Mutating a minibinder against rat extracellular superoxide dismutase

The target is rat extracellular superoxide dismutase [Cu-Zn].

Target sequence: SVTWTMSDTGESGVDLADRLDLVEKIGDTHSKDLEIWMELGKQREADAREMHAVCRVQPSAMLPPDQPQITGLVLFRQLGPSSRLEASFNLEGFPAEQNTSNHAIHVHEFGDLSQGCESTGPHYNPLGVPHPQHPGDFGNFVVRDGRLWKHRMGLATSLAGPHSILGRAVVVHAGEDDLGKGGNQASVQNGNAGRRLACCVVGTSNSEAWESQTKERKKRRRESECKTT

Starting binder: QSSSDDAEDEAELSRLYMQLDDAEDIDAEAANIRAILRVARGDREIVRELIHWIDAMGFSDKDERRLLRVIYREATQ

In silico complex, binder last:
Amino acid sequence: SVTWTMSDTGESGVDLADRLDLVEKIGDTHSKDLEIWMELGKQREADAREMHAVCRVQPSAMLPPDQPQITGLVLFRQLGPSSRLEASFNLEGFPAEQNTSNHAIHVHEFGDLSQGCESTGPHYNPLGVPHPQHPGDFGNFVVRDGRLWKHRMGLATSLAGPHSILGRAVVVHAGEDDLGKGGNQASVQNGNAGRRLACCVVGTSNSEAWESQTKERKKRRRESECKTT
Amino acid sequence: QSSSDDAEDEAELSRLYMQLDDAEDIDAEAANIRAILRVARGDREIVRELIHWIDAMGFSDKDERRLLRVIYREATQ
């Protein structure tokens, strides 16, 4: 059901699809109507099927001490079981010899950290397809001055169902993924991305970390706009 | 049922999501959202995902309104 306001009758609150339907029924992008729709979007009521996950990245326990010590968080949000996955990467400790560098990040089959990142196994490939078509092949990330803060939308992997990445590992690699174009067997298996520098096991979470990052991003944008006036 | 057309649409959506994720210009983001919704033919789940993505990105109120208006116009055509 759809309601415009909080209801004492116990009806579910307004979700974003219902808000879009309401805009269509009003029919026009009149300034006041659009402002109401945007305010309702900001007060989004969480879907009961919405899922969140967290992966606390730490350097591989098997990593030689002279290698980069990458740490940080990867956060996930999935709006419903059939939705594409969103991920937020906030990592630091990458090599900073150059202003920028490229690093591959993948989901690996096992959340087994008993031998650091080496025990996480191969890329997670529940569909039996070649690299880079694995759902967990997140690809290459541009790291700037040793830091990565990046949002990804539309990822094909999931927190739900038989191919869920919950309990599996996210692995940060030393090198760039050649995307299957390296001309050898390793390229179609793992992209020749090199040493596993850091990893984490994907665990369920509440929404607090995700909401905190969203709030910080809005604060930084607001501060930036005030300084330019 | 055209499975090759569906595969082409999925490949195009994947490219467009990468463009959306990599853009640093609000005009480019507006164009990327428009392109995604045209390939998706107004799929309501993708519309919903984009609305939530806009919120997560923390755009200014002005930019958020602009991007939401793009979604509204594409979804009502």

All structures here are predicted, and every effect on binding is computed from them rather than measured.

The first step is Met18Tyr/Trp53Glu/Phe59Gln. The binder's Met18 (helix 1), Trp53 (helix 3) and Phe59 (the following loop) rest on target Arg152, Met153 and Arg221, respectively. The calculation disfavors the change, so the starting design remains the parent. Tyr18 and Gln59 gain hydrogen bonds, but Glu53 lies near target Glu86, and swapping a large aromatic for a repelled carboxylate plausibly contributes to the loss.

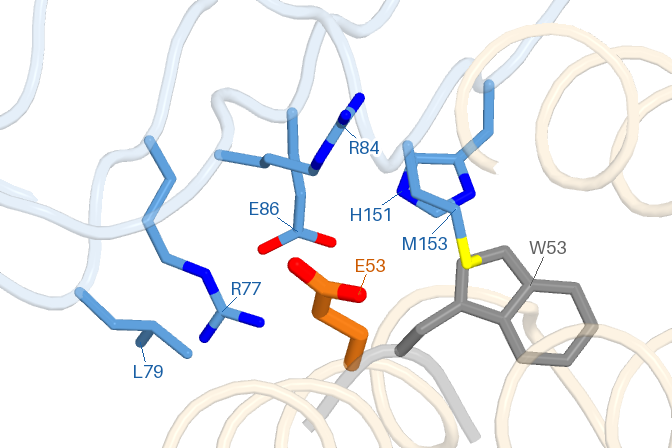
Trp53Glu near target Glu86 and Met153, with the old side chain gray, the new one orange and target residues blue. Each close-up shows one of several predicted models, with close polar atoms joined by dashes; the discussion ignores those that don't recur across predictions.

Next comes Glu45Asn/Ala56Asp, in helix 3. Glu45 hydrogen-bonds to target Ser83, while Ala56 touches target Trp210 and has a backbone hydrogen bond with Arg217. The pair is predicted to improve binding and is carried forward. Asn45 only grazes target Ser82, whereas Asp56 meets target Thr214 and forms a salt bridge with Arg77, despite nearby Glu86. That bridge may help here, but two mutations and a shifted pose leave the credit open.

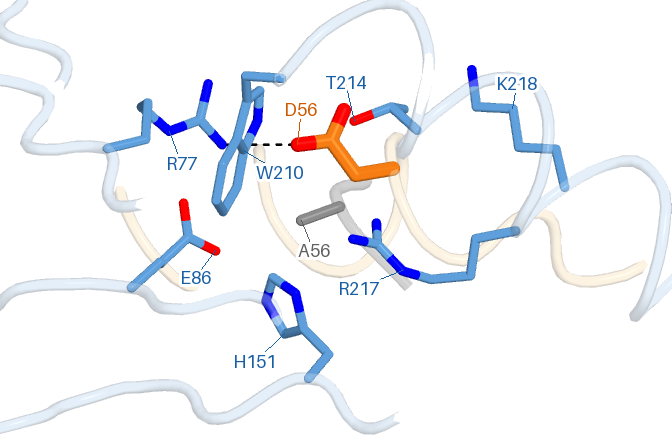
Ala56Asp among target Arg77, Glu86, Trp210 and Thr214.

Glu10Asp/Ile51Leu/Arg69Phe alters a helix 1 salt bridge to target Arg84, helix 3 packing against target Trp37 and Lys42, and a faint helix 4 contact with target Leu34. By the model, this variant is less likely to bind. Asp10 keeps the bridge, but the binder moves, bringing Leu51 to target Leu16 and Phe69 to target Met6. Losing helix 3 packing against Trp37 may be the cost.

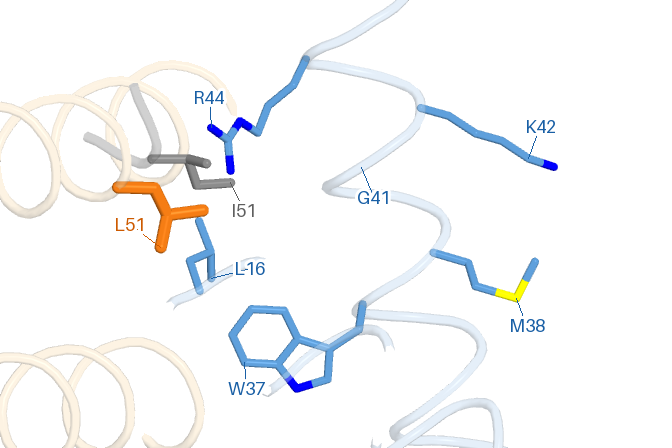
Ile51Leu with target Leu16, Trp37 and Lys42.

In Glu49Ala/Arg69Tyr, the well-connected residue is Glu49 of helix 3, which lies against target Leu79, Ser83 and Arg84 and hydrogen-bonds to Ser83 and the Arg84 backbone. Arg69 just brushes target Leu34. Predicted binding is impaired. Tyr69 now leans on that leucine, but Ala49 hardly reaches the target, and the lost glutamate contacts probably outweigh the gain.

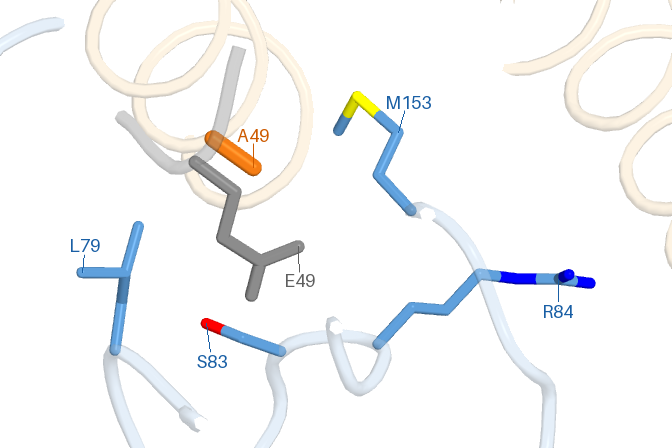
Glu49Ala beside target Leu79, Ser83 and Arg84.

The fifth step is Ser14Asn/Asp55Met. Ser14 in helix 1 grazes target Arg84, and Asp55 in helix 3 has a backbone hydrogen bond with target Lys218. The calculation is essentially indifferent, and the parent stays. Asn14 gains a hydrogen bond to that arginine, with no evident net benefit. Met55 keeps the backbone bond, which seems to need no particular side chain.

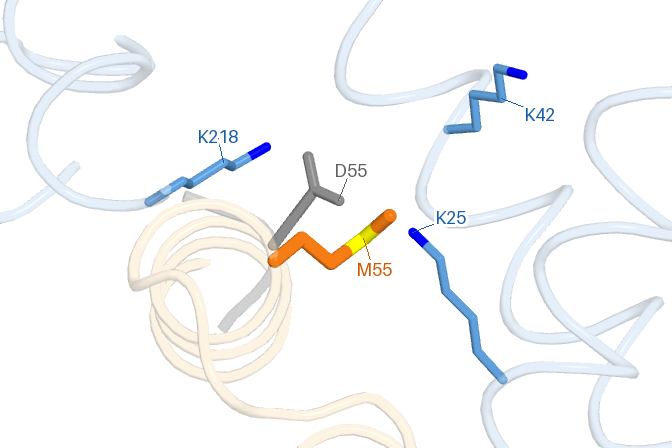
Asp55Met with target Lys25, Lys42 and Lys218.

Arg44Tyr/Ile46Gln/Leu68Phe follows. In helix 3, binder Arg44 sits near the target's own Arg44 and Ile46 touches target Arg84; in helix 4, Leu68 touches target Met38. The calculation disfavors the set. Tyr44 removes the repulsion and hydrogen-bonds to the target backbone at Trp37 and Gly41, but Gln46 and Phe68 make only marginal contact, and binder Leu50 and Ile51 lose packing. The local gain apparently comes at the expense of the wider fit.

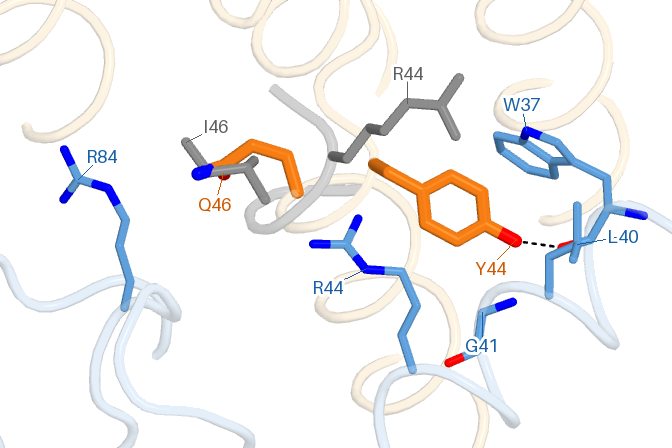
Arg44Tyr and Ile46Gln with target Trp37, Gly41, Arg44 and Arg84.

Ser14Asn/Tyr17Ile/Asp56Ala changes the serine by target Arg84, the helix 1 ring covering target Arg84, Met153 and Gly154, and the aspartate paired with target Arg77. The model makes this design less likely to bind. Ile17 no longer reaches Arg84, Asn14 only skims it, and Ala56 cannot form a salt bridge. The missing ring may matter, although its effect is not isolated.

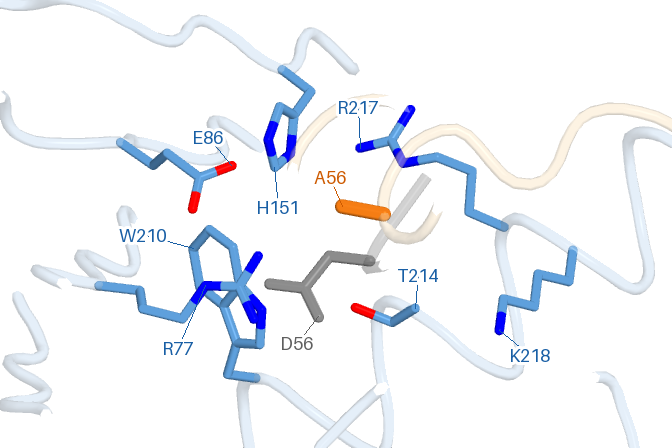
Asp56Ala among target Arg77, Glu86, Thr214 and Arg217.

The eighth step is Tyr17Phe/His52Val/Asp55Met. Tyr17 covers the same patch, His52 in helix 3 touches target Leu79, and Asp55 has its backbone bond with target Lys218. The result is slightly favored by the calculation and becomes the parent. All three replacements preserve these contacts, suggesting that the hydroxyl, imidazole and carboxylate are dispensable. Less polar side chains may be cheaper to bury, but the contacts themselves do not explain the gain.

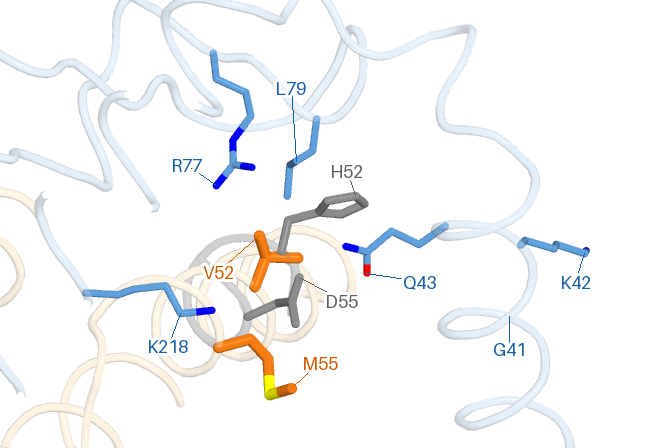
His52Val and Asp55Met with target Gly41, Leu79 and Lys218.

Asp22Lys/Ile46Gln/Tyr72Trp acts on a helix 1 salt bridge to target Lys150, the isoleucine against target Arg84, and a helix 4 tyrosine against target Trp4 and Trp37. It is predicted to impair binding. Lys22 has no stable partner, Gln46 again makes little contact, and Trp72 moves to the target surface around Leu20 and Val23. Reversing the charge opposite a lysine is a likely contributor.

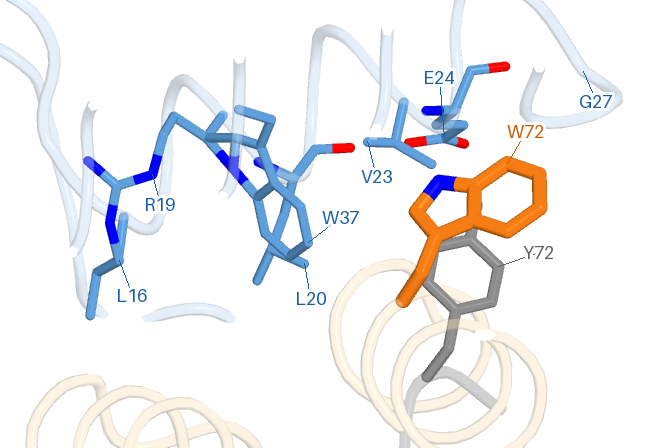
Tyr72Trp with target Leu20, Val23, Glu24, Gly27 and Trp37.

Then comes Gln1Asp/Phe59Glu/Tyr72Met. The terminal Gln1 grazes target Leu127, Phe59 lies on target Arg221, and Tyr72 touches the two target tryptophans. The variant is slightly less likely to bind, by the model. Asp1 makes no lasting contact, and Met72 retains target Trp37. Glu59 forms a salt bridge with target Arg221 but also approaches Glu225, where repulsion may offset the attraction.

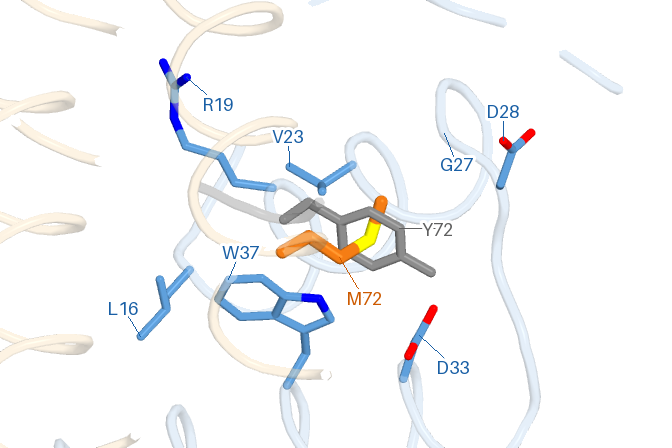
Tyr72Met with target Val23, Gly27 and Trp37.

Ser14Ala/Glu49Gln/Asp56Phe revisits the serine near target Arg84, the glutamate bonded to target Ser83 and Arg84, and the aspartate bridging to target Arg77. The calculation strongly disfavors it. Ala14 remains peripheral, Gln49 keeps the bond to the Arg84 backbone but loses Ser83, and Phe56 lies against target Thr214 and Lys218. Removing two carboxylates from this arginine-rich surface while adding bulk at 56 could explain the large drop.

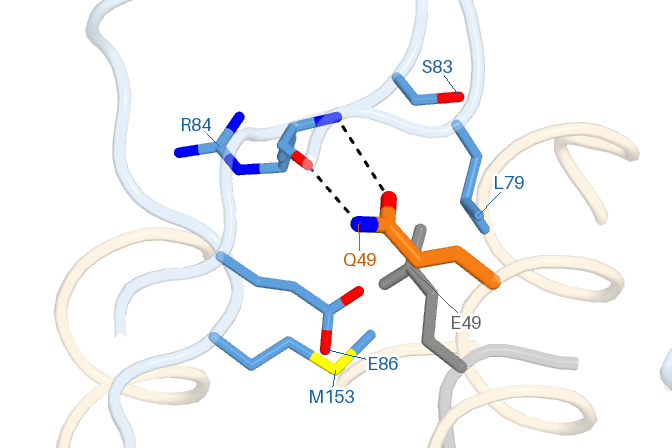
Glu49Gln near target Ser83, Arg84 and Met153.

Glu29Gln/Asn45Glu/Asp56Ala changes a helix 2 residue grazing target Arg221 and restores two starting residues, where Asn45 touches target Ser82 and Asp56 pairs with target Arg77. Predicted binding is about unchanged, and the parent is retained. Gln29 stays marginal, Glu45 regains its hydrogen bond to target Ser83, and Ala56 gives up the salt bridge. Either these effects compensate or the bridge matters little in this background.

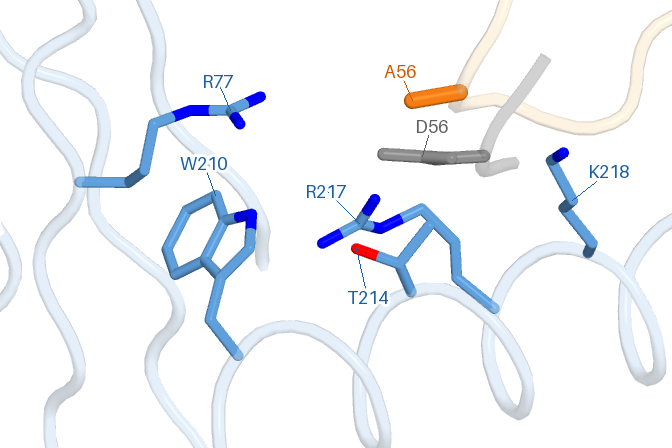
Asp56Ala with target Arg77, Thr214, Arg217 and Lys218.

The next step is Ser14Asn/Asp21Asn/Ile71Val. Ser14 brushes target Arg84, and Ile71 in helix 4 has no consistent target contact. Asp21 in helix 1 rests on target Arg152, with backbone-mediated hydrogen bonds to Lys150 and Met153. This design is more likely to bind, by the model, and becomes the parent. Asn14 hydrogen-bonds to target Arg84, Asn21 keeps the aspartate's contacts, Val71 just reaches target Trp37, and Tyr72 gains target Leu34. The Asn14 bond brought no net gain in the fifth step, so neutralizing position 21 or resettling helix 4 may contribute.

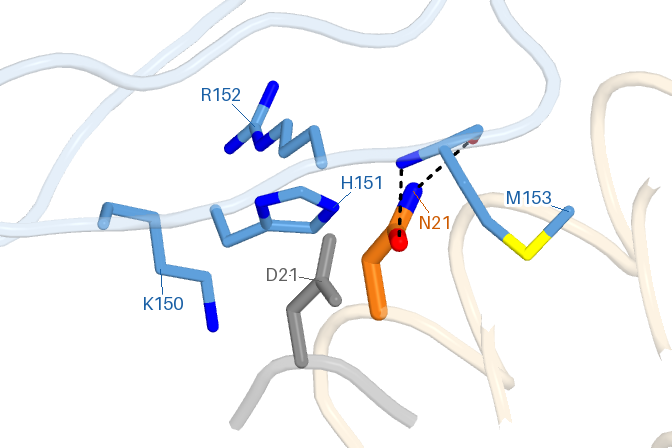
Asp21Asn along target Lys150, His151, Arg152 and Met153.

Asn21Gln/Tyr72Leu lengthens the amide lying along the target's Lys150 to Met153 strand and replaces the ring touching target His30, Leu34 and Trp37. The calculation disfavors the pair. Gln21 hydrogen-bonds to target Arg152 but loses the Met153 backbone, while Leu72 loses target Leu34. Side-chain reach may matter at both sites.

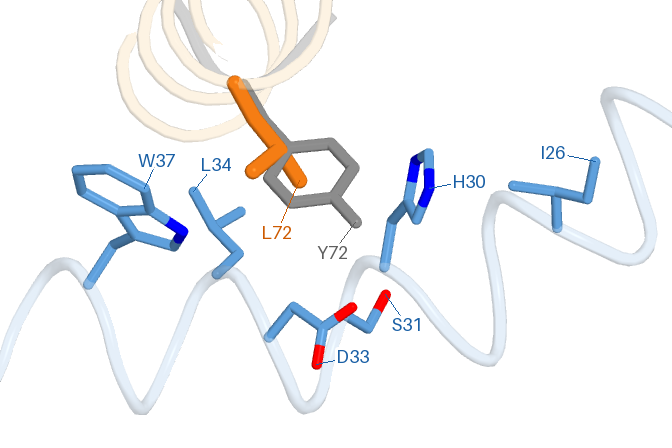
Tyr72Leu with target His30, Leu34 and Trp37.

The best design comes from step thirteen and carries Ser14Asn/Tyr17Phe/Asp21Asn/Glu45Asn/His52Val/Asp55Met/Ala56Asp/Ile71Val. By the model, it is far more likely to bind than the start, and its interface is confidently predicted.

Final binder: QSSSDDAEDEAELNRLFMQLNDAEDIDAEAANIRAILRVARGDRNIVRELIVWIMDMGFSDKDERRLLRVVYREATQ

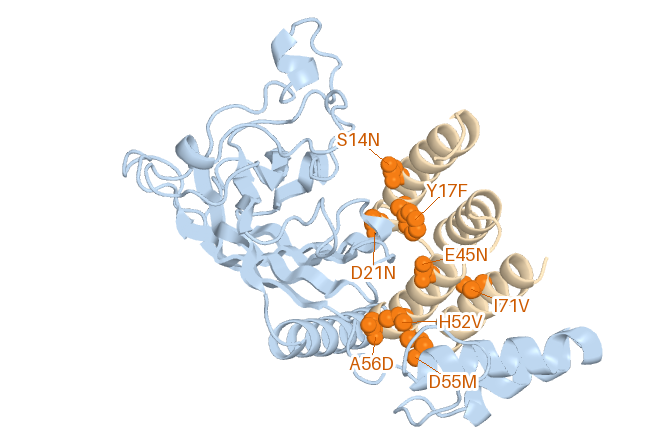
The final complex, with the target pale blue, the binder pale orange and side chains differing from the start as orange spheres.

The predictions favor a binder that covers target Met153 with hydrophobic side chains (Phe17, Leu20, Leu50 and Trp53) and surrounds them with polar partners: Glu10 and Asn14 for target Arg84, Glu49 for target Ser83 and the Arg84 backbone, a short Asn21 for the target strand, and Asp22 for target Lys150. Binder Asp56 suits target Arg77 but appears replaceable, and positions 52 and 55 accept nonpolar residues. Binder Ile51, Leu68 and an aromatic at 72 hold the target helix around Trp37, while Phe59 covers target Arg221.

Since the mutations always came in groups, the cautions are inferences. The predictions argue against acids at binder positions 53 and 59, near target glutamates, and against a positive charge at 22, glutamine at 21 or 46, replacing Glu49, or giving up the rings at 17 and 72.